# Design review: a helical minibinder for a DUF2564 protein

The site on this DUF2564 domain-containing protein from Bacillales is mostly helical and mostly polar. Carboxylates, amides and hydroxyls surround a few nonpolar side chains, so a binder must displace water from groups that are already well solvated and offer them suitable partners in return. The binder considered here is a helical miniprotein of 68 residues. All structures and outcomes below are computed predictions, and none comes from an experiment.

Target sequence: MTQSDSSRQSQNPISSAQNSVENVHRAVSHALSHPTSQTLDEAQNAINKAEKSVDQATMHSDSSAVQQLAQELTEEEARLQNNQ

Starting binder sequence: SSEEEEIRRLEEEIIEELSSFPPEDQAEALRAYLTIALRAGPSREGRRRALLRFRAYLYGRRRRAAAQ

Predicted complex (target, then binder):
Amino acid sequence: MTQSDSSRQSQNPISSAQNSVENVHRAVSHALSHPTSQTLDEAQNAINKAEKSVDQATMHSDSSAVQQLAQELTEEEARLQNNQ
Amino acid sequence: SSEEEEIRRLEEEIIEELSSFPPEDQAEALRAYLTIALRAGPSREGRRRALLRFRAYLYGRRRRAAAQ
């Protein structure tokens, strides 16, 4: 299975951070396309959750995957903030 | 202590990495650091966690810049 064993290990910090940042991308894109107080709140909640997951990943590893996730999350946060 | 030494090395590494960015990018990165640090809290462990997260962010920016 090329999906990675990380889905069987829901506690894998890198896999959890990847899922959370993916959710941020979707929520931010949705809020920018349909800006309401609800969609903006949902995007901020996704960011807050991903911050925790990325923190765990950076404490676990300093791999390029983690570096990319940290950069992507911060960019998504800026996207949301700059387009309100 | 060894934690204090690790924190000092992280700070030195971050300062060196950050100084390689243009001034406007440095300012943007420092704003991101403020948010990261405030969320992590004032404890030594919080500070260490914030520095690790910020280092990952800076390296991620460098990797992206190198790829164009």

The starting binder meets the target mainly through helix 3, with a contribution from helix 2. Each variant makes one substitution in the incumbent, meaning the best design so far, and is compared with it. Substitutions always refer to binder positions.

## Around target E51 and T74

Judged against the incumbent, R53→K confers greatly diminished predicted binding. Binder R53, on helix 3, forms a salt bridge with target E51, rests against V54 and hydrogen-bonds to T74. With lysine there, the binder cannot be placed reliably on the target. Lysine keeps the charge, so the loss suggests a need for arginine's longer reach and its guanidinium group, which can donate hydrogen bonds in several directions.

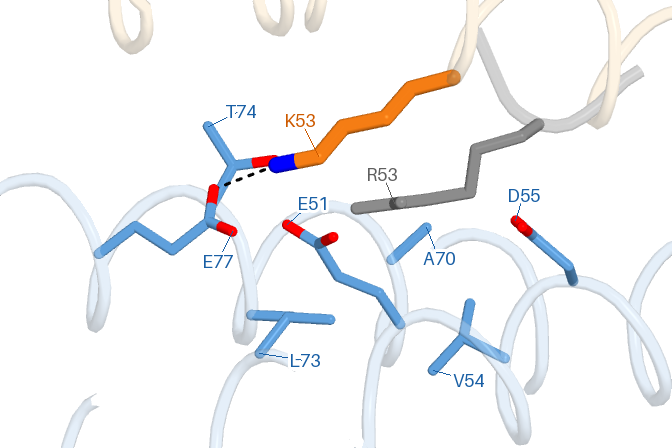
R53→K near target E51, V54 and T74, with the old side chain in gray, the new one in orange and target residues in blue. These views use one predicted model apiece and draw its polar contacts as dashes; the text goes by what most predictions agree on, which may be fewer bonds.

R39→S is a large predicted loss for binding. Binder R39 extends from helix 2 to lie against target E51, and the serine variant has no dependable bound arrangement. Serine is probably too short to span that gap, and it offers no positive charge to the carboxylate.

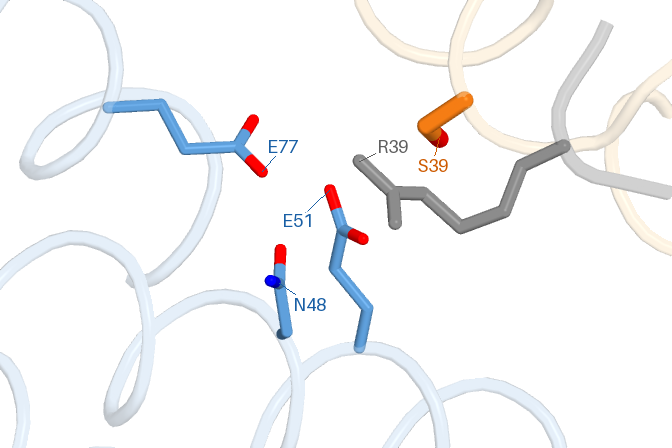
R39→S with target N48, E51 and E77.

Y57→L is predicted to render the binder far less potent at binding the target. The tyrosine, on helix 3, lies against target Q71 and T74, whereas the leucine variant's placement is uncertain. A broad, flat ring may cover these polar side chains better than a shorter, branched hydrocarbon can.

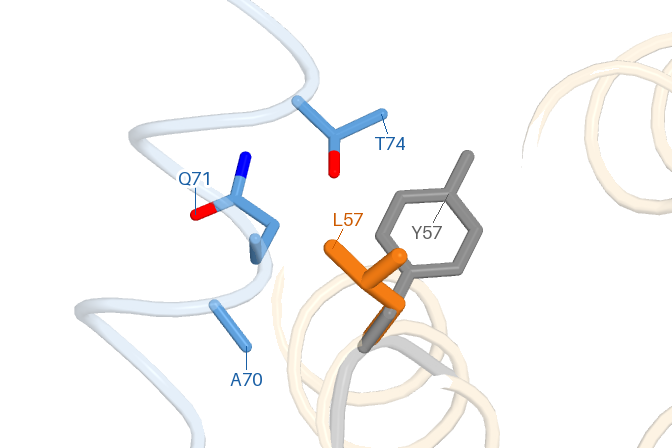
Y57→L, with the variant laid onto the incumbent's pose, beside target A70, Q71 and T74.

## Helix 3 opposite target D62 to Q71

In comparison to the incumbent, the binder carrying R61→Q shows a large loss of predicted affinity. Binder R61 only grazes target Q71, yet with glutamine no trustworthy complex emerges. So light a contact does not explain the result, although the positive charge may help at a distance against this acidic surface.

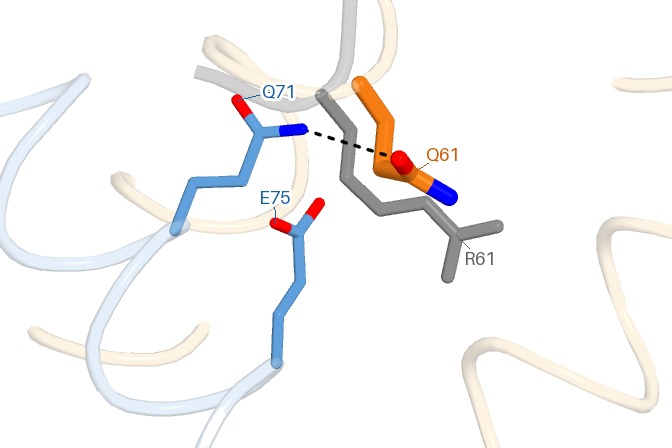
R61→Q with target Q71 and E75.

Set against the incumbent, R63→K confers much weaker modelled binding. Binder R63 sits against target S64 and Q67, and the lysine variant finds no well-defined position. Since the charge is unchanged, the difference plausibly lies in the length of arginine or the flat shape of its tip.

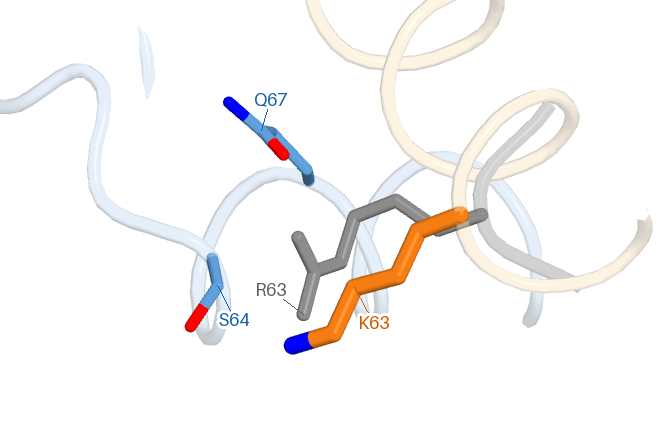
R63→K with target S64 and Q67.

R55→Q is a severe loss for predicted binding. Binder R55 forms a salt bridge with D62, in a loop of the target, and with glutamine the docking becomes unreliable. A neutral amide can hydrogen-bond but cannot balance a carboxylate, so the missing charge pair is a likely cause.

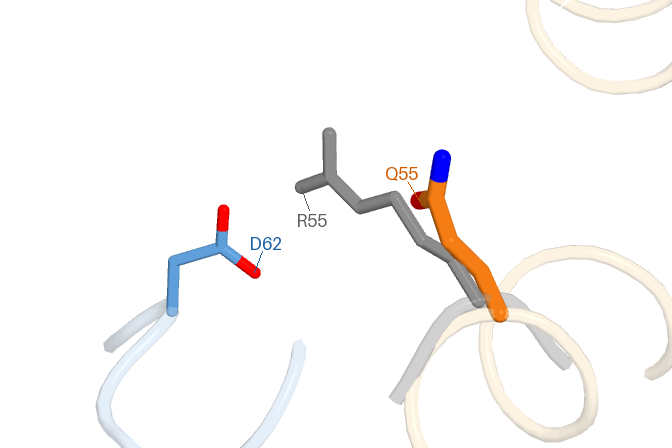
R55→Q with target D62.

G60→M is expected to make the binder much less potent. Binder G60 just brushes target Q67 and Q71, and the methionine variant cannot be positioned with confidence. Having no side chain may be what lets helix 3 approach the target so closely here, in which case methionine would crowd the two helices apart.

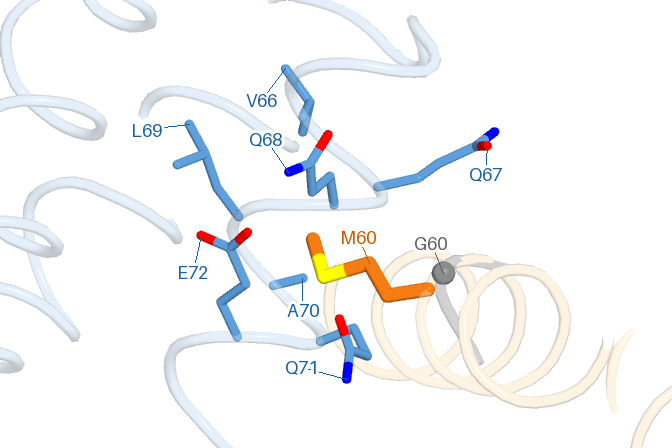
G60→M, with the variant overlaid on the incumbent's pose, among target residues including Q67, Q68 and Q71.

## Helix 2 and the arginines of helix 3

Compared with the incumbent, the binder carrying E28→A shows a loss of computed affinity, though a smaller one than the preceding variants. Binder E28, on helix 2, has no persistent contact with the target, and the alanine variant lacks a reliable bound structure. The contacts offer no explanation.

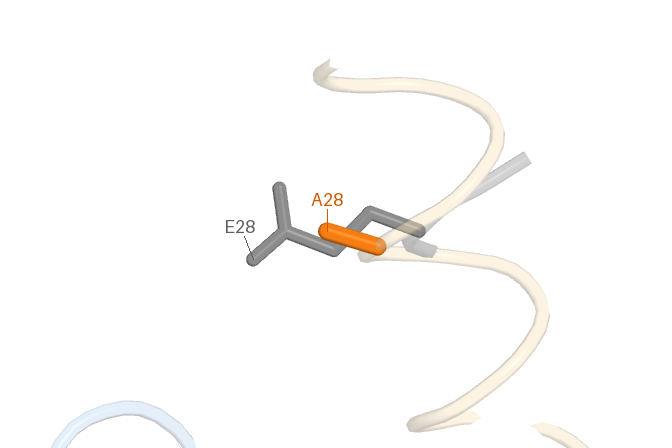
E28→A, with no target residue close enough to be drawn.

Judged against the incumbent, R53→Y confers sharply reduced predicted binding. The substitution removes the arginine that links target E51, V54 and T74, and leaves the complex poorly defined. Tyrosine has bulk and a hydrogen-bonding group but no charge, while lysine has the charge with a different shape. Together, these variants suggest that the position needs both the charge and the geometry of arginine.

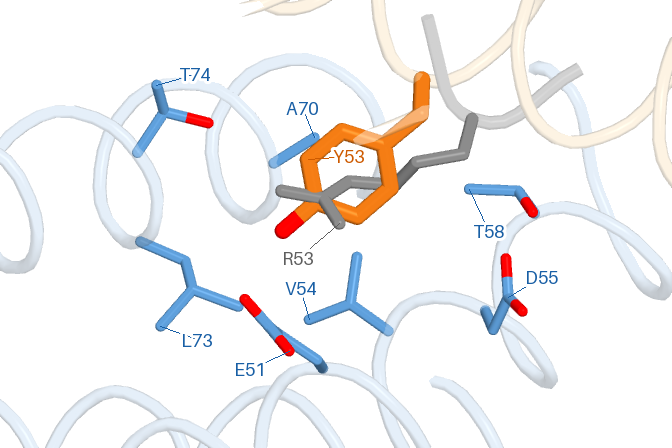
R53→Y among target residues including E51, V54 and T74.

D25→E is a predicted gain for binding, and this variant becomes the incumbent. Neither aspartate nor glutamate at this helix 2 position keeps contact with the target, so the interface does not account for the gain. Glutamate generally suits a helix better than aspartate does, and it may steady the binder's fold at the same charge.

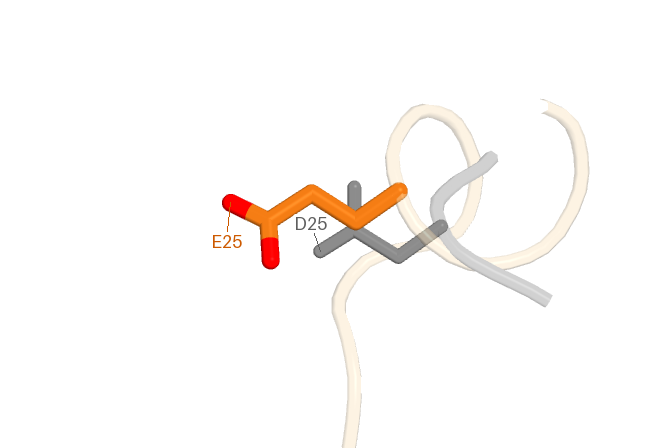
D25→E, with no target residue within drawing range.

R61→H renders the binder far less potent in the prediction. As with glutamine, replacing an arginine that only skims target Q71 leaves the bound arrangement in doubt. Both replacements are shorter and largely uncharged, which fits a role for charge or reach, but the contacts alone do not settle the matter.

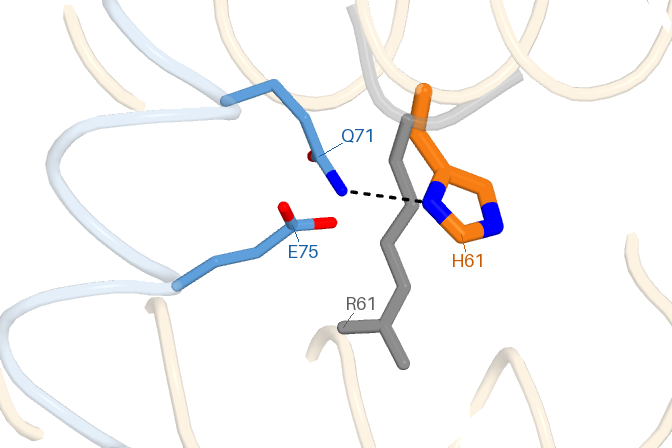
R61→H with target Q71 and E75.

## Between the target's D62 loop and Q67

In comparison to the incumbent, the binder carrying Y59→K shows a gain in predicted affinity, and the substitution is carried forward with D25→E. Binder Y59, on helix 3, leans on target Q67. Lysine preserves that contact and adds a salt bridge to target D62. Its methylene chain appears to stand in for the ring, while its ammonium group supplies a charge that the acidic loop can use.

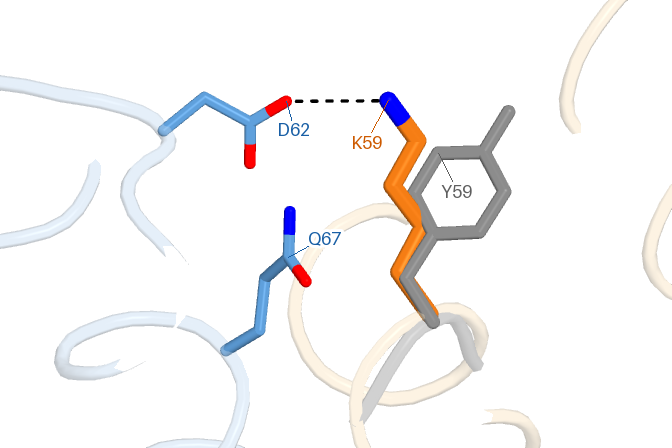
Y59→K with target D62 and Q67.

Relative to this new incumbent, G60→H confers greatly diminished modelled binding. The glycine makes only glancing contact with target Q67, Q68 and Q71, and the histidine variant has no secure placement. A polar ring and a flexible, nonpolar methionine fare similarly, which points to a shortage of room as the common cause.

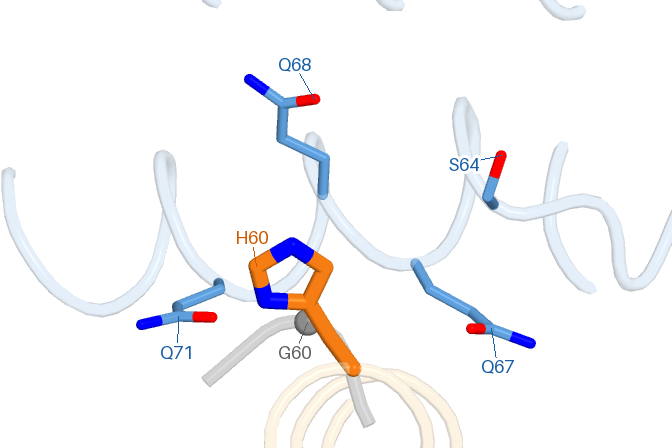
G60→H with target S64, Q67, Q68 and Q71.

K59→H is a large loss for computed binding. Histidine still rests against target Q67, but the salt bridge from lysine to target D62 is gone. Tyrosine, lysine and histidine all reach Q67 from this position, and only lysine, the most favored, pairs with D62. That makes the charge pair the likeliest source of its advantage, since histidine is shorter and mostly neutral near physiological pH.

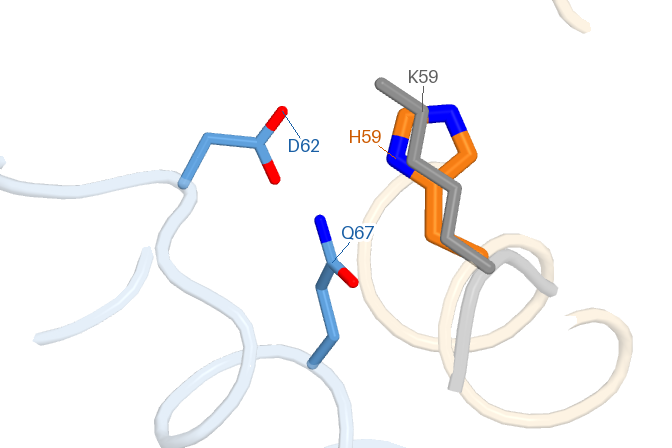
K59→H with target D62 and Q67.

## Helix 1 and the C-terminal end of helix 3

E17→I is predicted to render the binder more potent, and it joins D25→E and Y59→K in the incumbent. Position 17, on helix 1, has no lasting target contact with either side chain. New contacts appear elsewhere: binder R53 now lies against target A70 and hydrogen-bonds to its backbone, and binder K59 settles against target D62. Isoleucine may improve packing within the binder and so adjust how helix 3 sits, or removing a negative charge may help near an acidic target. Either effect would be indirect.

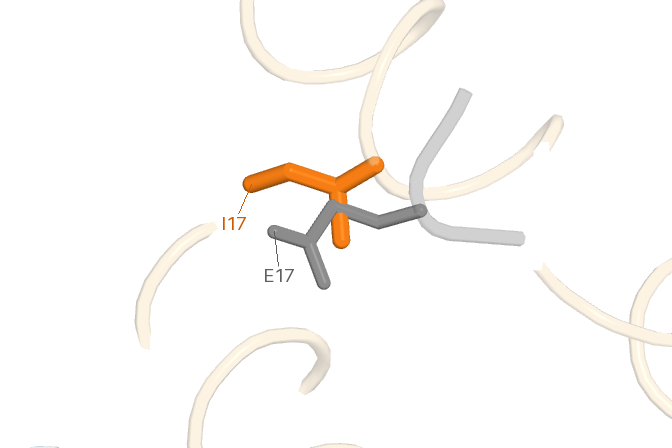
E17→I, with no target residue near enough to be shown.

Compared with the incumbent, the binder carrying R63→Y shows a loss of expected affinity. In the incumbent, R63 rests on target S64, whereas tyrosine only brushes target Q68. Farther along the interface, binder R53 trades its packing against target A70 for packing against L73. Neither lysine nor tyrosine matches arginine at position 63, which suggests that charge alone or a flat group alone is insufficient.

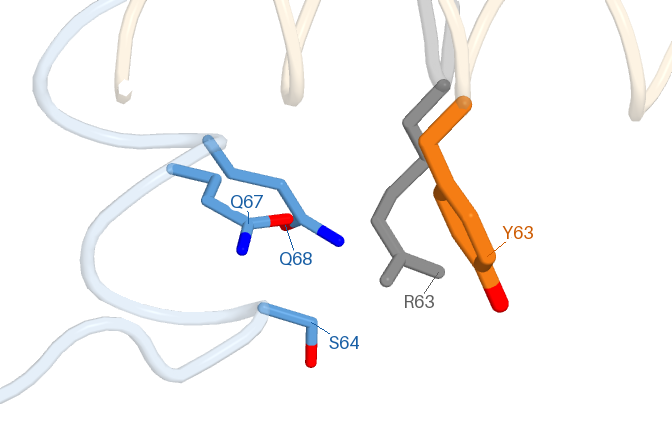
R63→Y with target S64, Q67 and Q68.

Judged against the incumbent, R64→H confers essentially no change in predicted binding, and the incumbent keeps its arginine. Binder R64 forms a salt bridge with target E75, while histidine makes only faint contact with target Q71. This pair, near the end of helix 3, may be exposed enough to water that it contributes little. A salt bridge in a structure does not by itself show that a position matters.

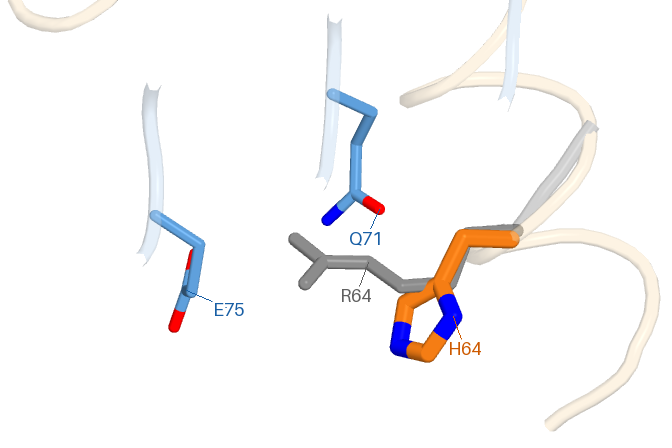
R64→H with target Q71 and E75.

## The interface as a whole

The best design of the series carries E17→I, D25→E and Y59→K, and it ranks far above the starting binder in predicted binding.

Final binder sequence: SSEEEEIRRLEEEIIEILSSFPPEEQAEALRAYLTIALRAGPSREGRRRALLRFRAYLKGRRRRAAAQ

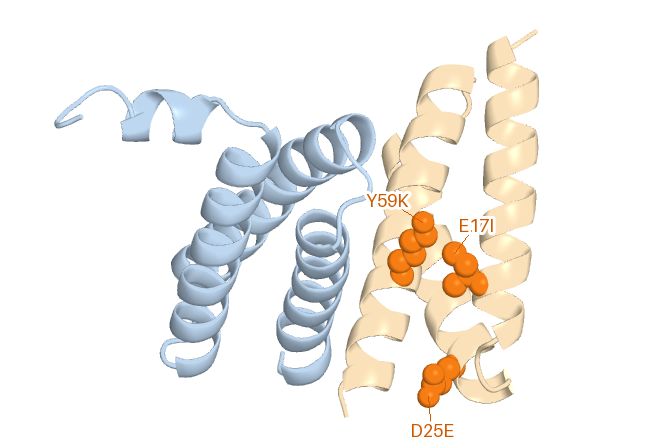
The whole final complex, with the target in pale blue, the binder in pale orange and the side chains that differ from the start as orange spheres.

Its interface is predicted with confidence. At one side, binder R39 and R53 form salt bridges with target E51, and R53 also contacts target V54, A70 and T74. At the other, binder R55 and K59 pair with target D62. Binder R49 and L52 lie against target M59, Y57 against target T74, and R63 against target S64, while binder R64 pairs with target E75.

The predictions favor long, positively charged side chains directed at target E51 and D62. On the binder, that means arginine at 39, 53 and 55 and lysine at 59. Position 53 appears to need arginine's hydrogen-bonding geometry as well as its charge. The predictions also favor tyrosine over leucine at 57, glycine at 60 where space seems tight, and arginine at 61 and 63, even though the contacts at 61 are slight. Position 64 tolerates histidine. Away from the contact surface, isoleucine is preferred at 17 and glutamate at 25 and 28, for reasons that direct contacts do not reveal. The importance of binder R49 and L52 is untested, as is the effect of binder E13 lying close to the like charge of target D62.

On these predictions, the changes to avoid are removing positive charge opposite target E51 or D62, placing a bulky side chain at binder position 60, and treating lysine as an equivalent of arginine at binder position 53 or 63.